Designing a minibinder against a YbhB/YbcL family protein

The target is a YbhB/YbcL family Raf kinase inhibitor-like protein from Caulobacterales.

Target sequence: MSSPAHSGETITIFKVEPRDESGLVVMSPSQAPDGRLADRHSAYHENLSPPITWTEVEGAECYALIVEDPDAPMEKPFVHWMIWNIPAEAGGLPEGVPQAQYIDPPHPIIQGRNDADDYGWFGPRPPAGHGVHRYYFQVFALDQRLEVGPDTPLHELLNILKGHTIAQGEMMATYEAPRRQ

Starting binder: MKKSFFGFFFSGSPENLEEALEQFLFFIERIISKILETSSPKERKKLIKFMFRNIKNFLKFVKSKK

Predicted complex (target, then binder):
């Protein structure tokens, strides 16, 4: 099915060609009934990464997750989170993943630099009066761990994903700036 | 492999179990909706497995709060 929300600028998942067309389902237990992210996940508030979980992909060694906002007032989607080498047995990520380059040695989960120039999750902070923004949580099931460090830029990570992605899926959540004081 | 990090999908320290359960049941309802909408037997089986995994993880979460 088409993705009209991305008509002029593409998010990462539409640039990767997975080996398996069956996909995977991505969901967040903290997402509100209307699809909104809870305030605690916003950079206006506590800036805690949301919990995120996904269906198992046979043969996956690990997973990557990239969160992008295509509605940001920029030519390209704003990158809110890049995290990879999530072990397959994890089944997801808890709320409040630390903002660290490496998690859980000796085979660490790796977090990349977001577009706020920090490592890990940077929550929604759409400008007041700009309306509702869409945040795409894009999960990639991988056939091997990626041997790249936390300073790897998205375009280089994308090239590596293209060679190793078995299946992929996404979830869309929304957020809007809190009303003015 | 350590499991403490990965078995905890629900935030906070709910002052009462009711809030945690309501959030969880709504989440399960969303999975059930996907199960009912899926026409593929293979995909339905994966979603059912996914649902039970999340039930198990929630039970571990509740027990960890005692």
């Amino acid at each position: 099915m088409s993705s009209p929300a991305h008509s002029g600028e593409t998010i990462t998942i539409f640039k990767v060609e997975p080996r398996d067309e069956s996909g995977l389902v991505v969901m967040s237990p903290s997402q509100a009934p209307d699809g909104r992210l809870a305030d605690r996940h916003s950079a206006y508030h506590e800036n805690l990464s949301p919990p995120i979980t996904w269906t198992e992909v046979e043969g996956a060694e690990c997973y990557a997750l990239i969160v992008e906002d295509p509605d940001a007032p920029m030519e390209k989607p704003f990158v809110h989170w890049m995290i990879w080498n999530i072990p397959a047995e994890a089944g997801g990520l808890p709320e409040g993943v630390p903002q660290a380059q490496y998690i859980d040695p000796p085979h660490p989960i790796i977090q990349g630099r977001n577009d706020a120039d920090d490592y890990g999750w940077f929550g929604p902070r759409p400008p007041a009066g700009h309306g509702v923004h869409r945040y795409y949580f894009q999960v990639f099931a991988l056939d091997q761990r990626l041997e790249v460090g936390p300073d790897t830029p998205l375009h280089e990570l994308l090239n590596i994903l293209k060679g190793h992605t078995i299946a992929q899926g996404e979830m869309m959540a929304t957020y809007e700036a809190p009303r003015r004081q | 492999m350590k499991k403490s990090f990965f078995g905890f999908f629900f935030s906070g320290s709910p002052e009462n179990l009711e809030e945690a359960l309501e959030q969880f049941l709504f989440f399960i309802e969303r999975i059930i909706s996907k199960i009912l909408e899926t026409s593929s037997p293979k995909e339905r089986k994966k979603l059912i497995k996914f649902m039970f995994r999340n039930i198990k993880n929630f039970l571990k979460f509740v027990k960890s709060k005692k």

All structures and binding effects here are model predictions, and experiments might show something different.

Problem: The binder's loop residue Phe6 rests against target Pro87, Ala90 and Ile109. Would a p.Phe6Tyr mutant lose grip?

Solution: No, its predicted grip tightens, making it the best design so far. Tyr6 has no steady contact, but the binder shifts: its Met1 backbone hydrogen-bonds to target Asp104, and its Phe5 trades target Pro94 for Pro29. The gain probably comes from this rearrangement.

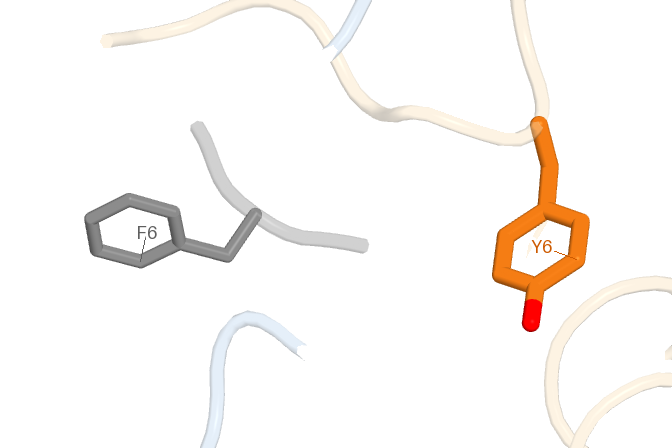
The p.Phe6Tyr site, with the old side chain gray, the new one orange and no target residue (blue in close-ups) near enough to draw. Dashes in these pictures mark polar contacts in a single prediction; the text goes by what most predictions agree on, which may be fewer bonds.

Problem: Binder Phe5, in the same loop, now touches target Pro29, Pro51, Ile52, Thr53 and Leu93. Briefly: p.Phe5Pro and binding?

Solution: It impairs predicted binding. Pro5 loses these contacts and the pose moves. Proline's small, rigid ring probably cannot cover this largely nonpolar patch.

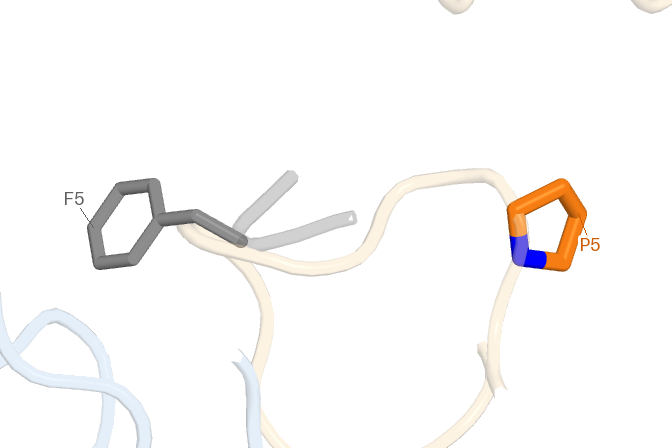
The p.Phe5Pro site, with no target residue in range.

Problem: Binder loop residue Ser11 has no stable partner at this stage. Does p.Ser11Asn render the binder less effective?

Solution: Yes, less effective in the model. Asn11 makes a backbone hydrogen bond to target Glu95, but binder Met1, Lys3 and Phe5 lose packing, which may outweigh it.

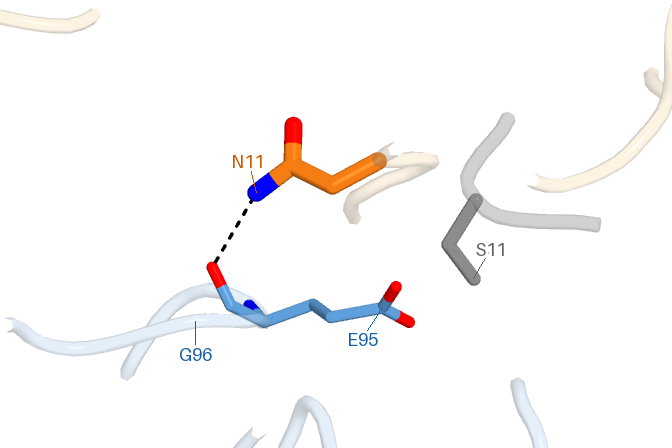
p.Ser11Asn beside target Glu95 and Gly96.

Problem: Binder Met1 lies against target Pro94, Val97 and Ile103 and bonds to Asp104, while binder Arg53, in helix 2, hydrogen-bonds to the target's Trp54 backbone. Explain what p.Met1Ala/p.Arg53His does to binding.

Solution: It is predicted to impair binding. Neither new residue holds a contact, plausibly because both are shorter, but their separate costs are unknown.

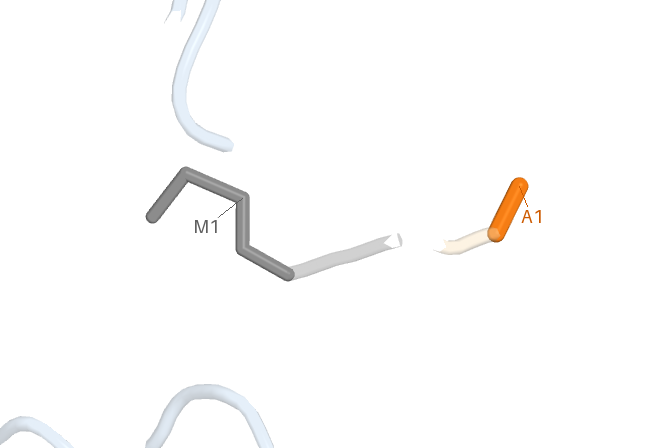
The p.Met1Ala site, with no target residue nearby.

Problem: Binder Arg44, in helix 2, makes no lasting contact. Would a p.Arg44Lys mutant lose grip?

Solution: Yes, its computed grip loosens. Lys44 also stays clear of the target, yet the pose shifts and the binder's first residues change partners. Local contacts do not explain this.

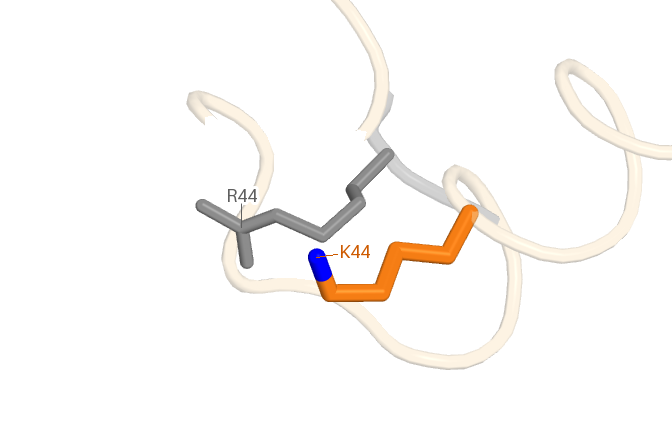
The p.Arg44Lys site, with no target residue in range.

Problem: Binder Phe27, in helix 1, sits against target Met27, Pro29 and Thr53. Briefly: p.Phe27Met and binding?

Solution: Modelled binding suffers. The new methionine keeps target Met27 and Pro29 but misses Thr53, and the binder moves. A broad ring seems to span this surface better than a flexible chain.

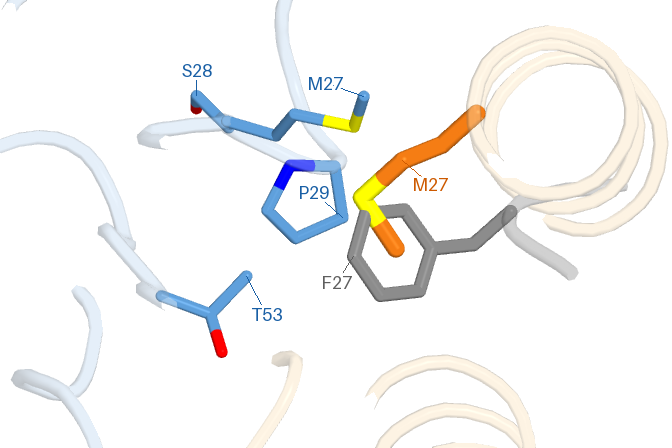
p.Phe27Met with target Met27, Ser28, Pro29 and Thr53.

Problem: Binder loop residue Ser4 grazes target Pro94, and binder Lys46, in helix 2, hydrogen-bonds to target Ser22 and the Gly23 backbone. Does p.Ser4Asn/p.Lys46Ala render the binder less effective?

Solution: No, it is predicted to be more effective and becomes the best design so far. Asn4 still grazes Pro94, and Ala46 just brushes target Thr55. In the shifted pose, binder Phe5 loses packing, but binder Ser11 hydrogen-bonds to target Ser30 and binder Lys42 forms a salt bridge with target Asp20. These bonds may explain the gain, though neither replacement can be credited alone.

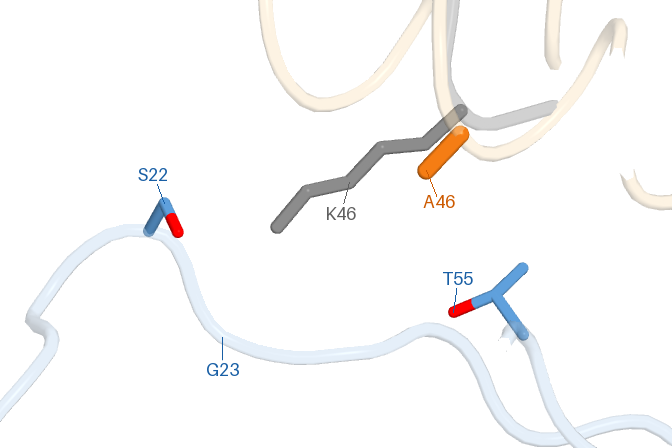
p.Lys46Ala with target Ser22, Gly23 and Thr55.

Problem: Binder loop residue Gly7 has no steady hold on the target. Explain what p.Gly7Ser does to binding.

Solution: It weakens predicted binding. Ser7 finds no partner, and although binder Phe8 gains packing, binder Ser11 loses its hydrogen bonds to target Ser30 and Arg40. Glycine may permit a backbone shape that positions Ser11.

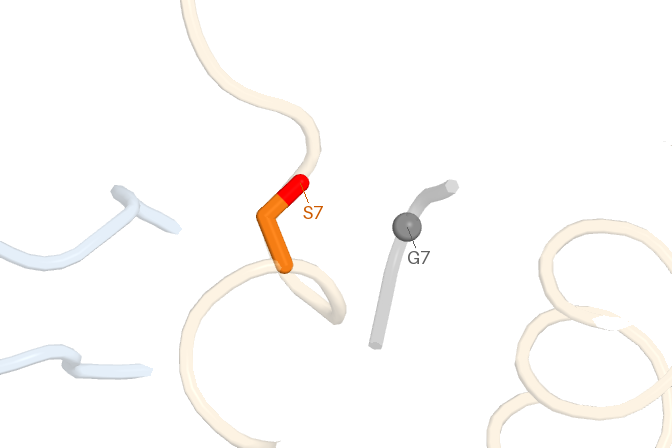
The p.Gly7Ser site, with no target residue nearby.

Problem: Binder Lys34, in helix 1, lies across target Val25 and Met27. Would a p.Lys34Leu mutant lose grip?

Solution: Yes, its predicted grip loosens sharply. Leu34 keeps Met27 but loses Val25, and binder Phe27 slips off target Thr53. Lysine's long hydrocarbon stem probably provides reach that branched leucine lacks.

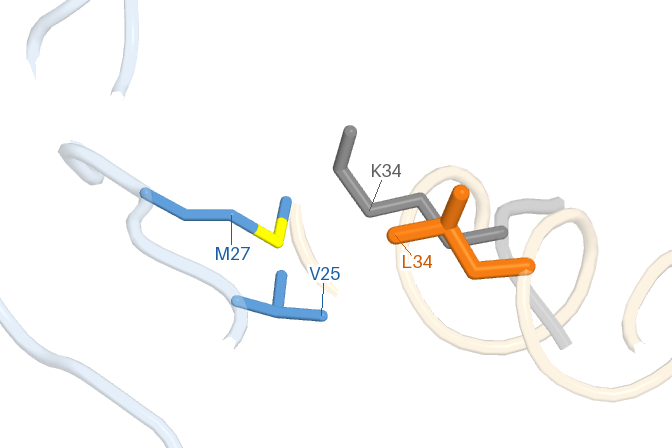
p.Lys34Leu with target Val25 and Met27.

Problem: Binder loop residue Phe8 makes no consistent contact in the best design so far. Briefly: p.Phe8Val and binding?

Solution: Essentially no predicted effect, and the replacement is not kept. Val8 has no partner either, suggesting the ring is dispensable here. Binder Arg53 loses its bond to target Thr53 without evident cost.

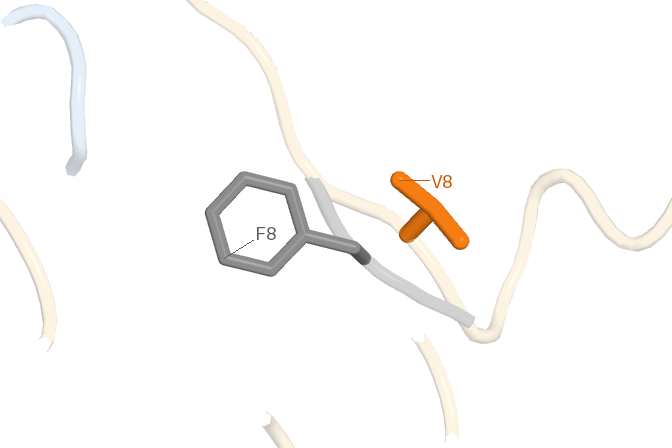
The p.Phe8Val site, with no target residue in range.

Problem: Binder loop residue Phe10 only skims target Pro51 and Glu95. Does p.Phe10Asn render the binder less effective?

Solution: Yes, far less effective in the model. Asn10 still skims Glu95, but the pose shifts and binder Ser11 lets go of target Ser30 and Arg40. The ring may brace the loop in a way a small polar side chain cannot.

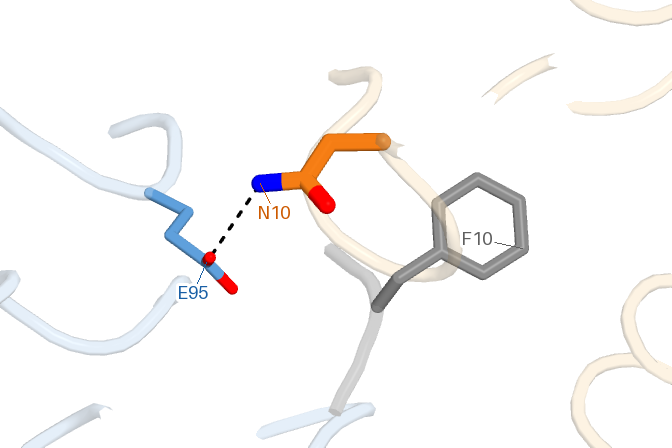
p.Phe10Asn beside target Glu95.

Problem: Neither loop residue Gly7 nor helix 1 residue Glu37 of the binder steadily touches the target. Explain what p.Gly7Ser/p.Glu37Ser does to binding.

Solution: It impairs computed binding. Neither serine gains a contact, and binder Ser11 loses its bond to target Ser30. Since p.Gly7Ser hurts by itself, it could account for the result.

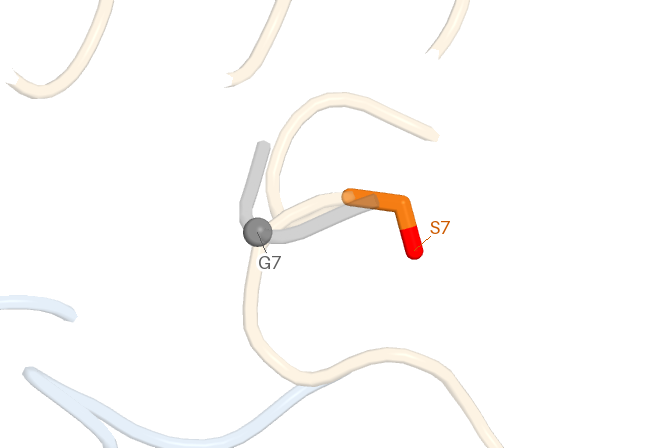
The p.Gly7Ser site in the double mutant, with no target residue nearby.

Problem: The backbone of binder loop residue Gly12 hydrogen-bonds to target Glu95. Would a p.Gly12Ala mutant lose grip?

Solution: Yes, its grip is expected to loosen. That bond disappears, as does the one from binder Ser11 to target Ser30. Even a methyl group may restrict the loop too much here.

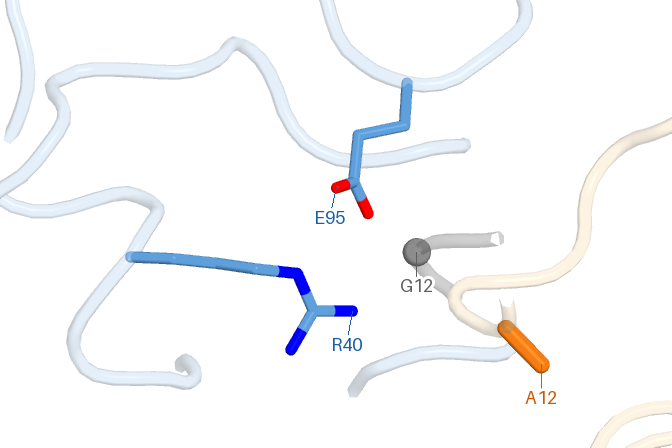
p.Gly12Ala with target Arg40 and Glu95.

Problem: Binder Ile31, in helix 1, nestles against target Met27. Briefly: p.Ile31Phe and binding?

Solution: Predicted binding falls steeply. Phe31 still touches Met27, but binder Ser11 loses its bond to target Arg40. The ring may be too bulky, although the contacts hardly explain so large a drop.

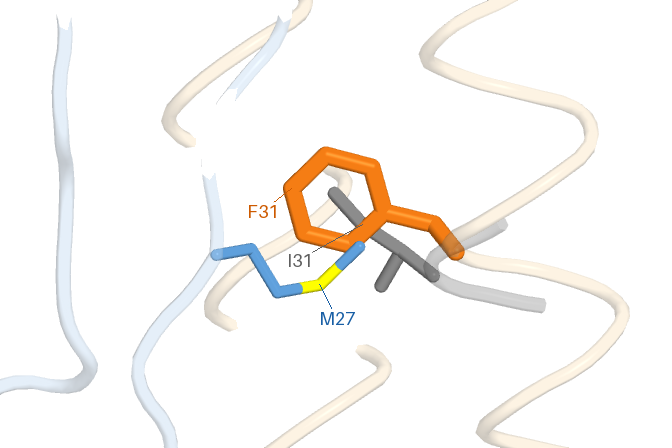
p.Ile31Phe against target Met27.

Problem: Binder Arg53 now hydrogen-bonds to target Thr53 and the backbones of Trp54 and Gly91. Does p.Arg53Glu render the binder less effective?

Solution: Yes, the model finds it less effective. Glu53 makes no steady contact, and the salt bridge from binder Lys42 to target Asp20 breaks too. Arginine can donate hydrogen bonds to backbone carbonyls, whereas glutamate cannot and may be repelled by target Glu56.

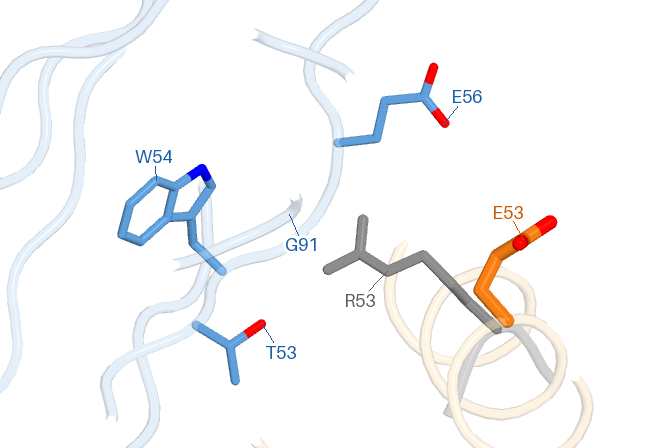
p.Arg53Glu with target Thr53, Trp54, Glu56 and Gly91.

Problem: Binder Phe26, in helix 1, leans on target Pro33, while binder Arg53 makes the bonds just described. Explain what p.Phe26Met/p.Arg53Pro does to binding.

Solution: It greatly impairs predicted binding. Both positions lose their contacts, and proline may also distort helix 2. How much each replacement contributes is unresolved.

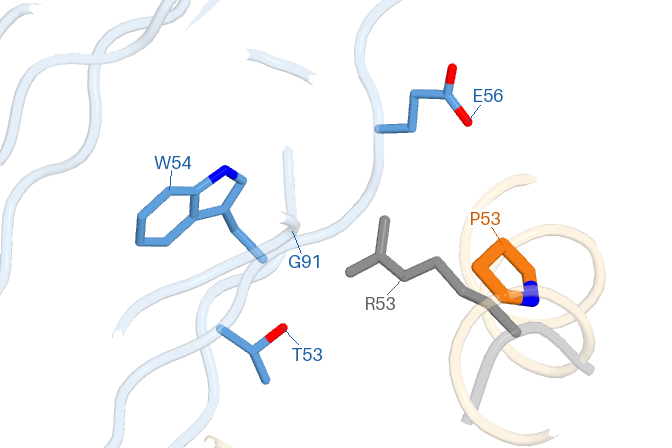
p.Arg53Pro with target Thr53, Trp54, Glu56 and Gly91.

Problem: On the binder's helix 2, Leu47 touches target Val25 and Thr55, and Phe50 covers target Thr53, Trp54 and Thr55. Would a p.Leu47Ser/p.Phe50Ser mutant lose grip?

Solution: Yes, its predicted grip loosens drastically, and the model cannot place the binder reliably. Swapping both for small polar serines probably strips away central hydrophobic packing.

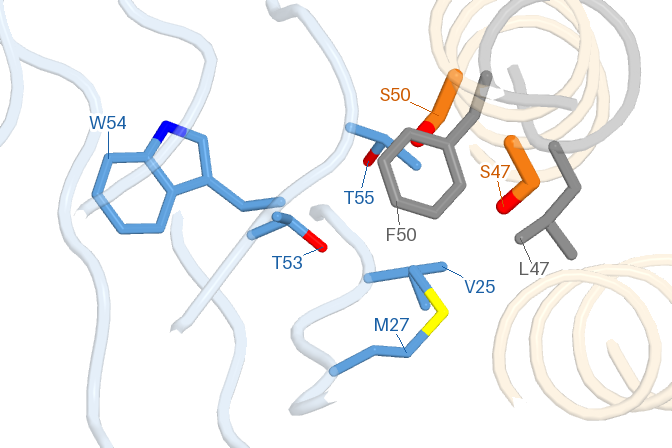
p.Leu47Ser/p.Phe50Ser with target Val25, Met27, Thr53, Trp54 and Thr55.

Problem: Binder Lys42, in helix 2, pairs with target Asp20 and touches Ser22, while binder Phe50 covers target Thr53 through Thr55. Briefly: p.Lys42Ser/p.Phe50Leu and binding?

Solution: It impairs modelled binding. Ser42 loses both partners, and Leu50 reaches only Thr55. The missing charge, the smaller packing surface or both could be responsible.

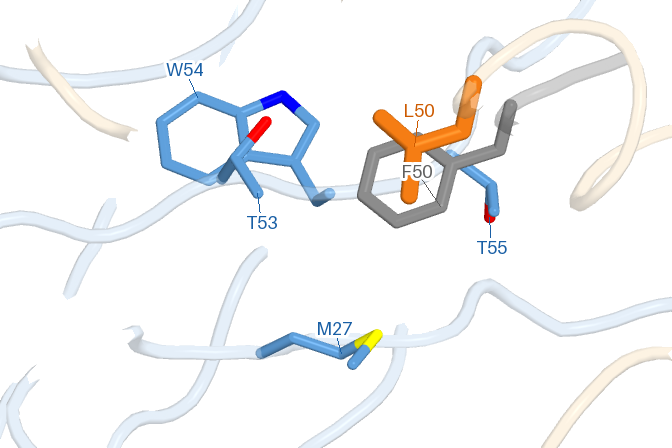
p.Phe50Leu with target Met27, Thr53, Trp54 and Thr55.

The best design overall carries p.Ser4Asn/p.Phe6Tyr/p.Lys46Ala. It is predicted to bind far better than the starting binder, with a confidently modelled interface.

Final binder: MKKNFYGFFFSGSPENLEEALEQFLFFIERIISKILETSSPKERKALIKFMFRNIKNFLKFVKSKK

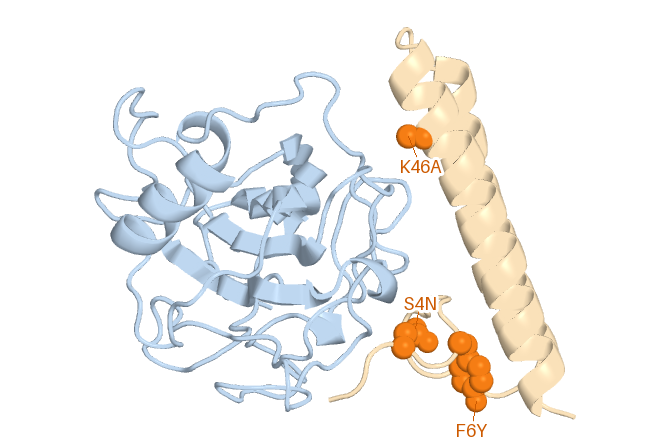
The final complex, with the target pale blue, the binder pale orange and the changed side chains as orange spheres.

The predictions favor a binder that covers target Val25, Met27, Pro29 and Thr53 through Thr55 with well-fitted side chains. On the binder, that means an aromatic ring at position 27, compact isoleucine at 31 and long lysine at 34. Leu47 and Phe50 appear important too, though they are changed only in double mutants. Binder Phe9, never replaced, adds packing against target Gly91 through Pro94.

Around this core, the models favor binder Arg53 donating hydrogen bonds to the target backbone and, less certainly, binder Lys42 facing target Asp20. In the binder's loop, they prefer glycines at 7 and 12, phenylalanine at 10, and Ser11 bonded to target Ser30 and Arg40, while position 8 tolerates valine.

The predictions argue against extra bulk at binder position 31, an acid at 53, small polar residues at 47 and 50 together, and side chains on the loop glycines. Positions with little direct contact also deserve care, since changing them can reseat the whole binder.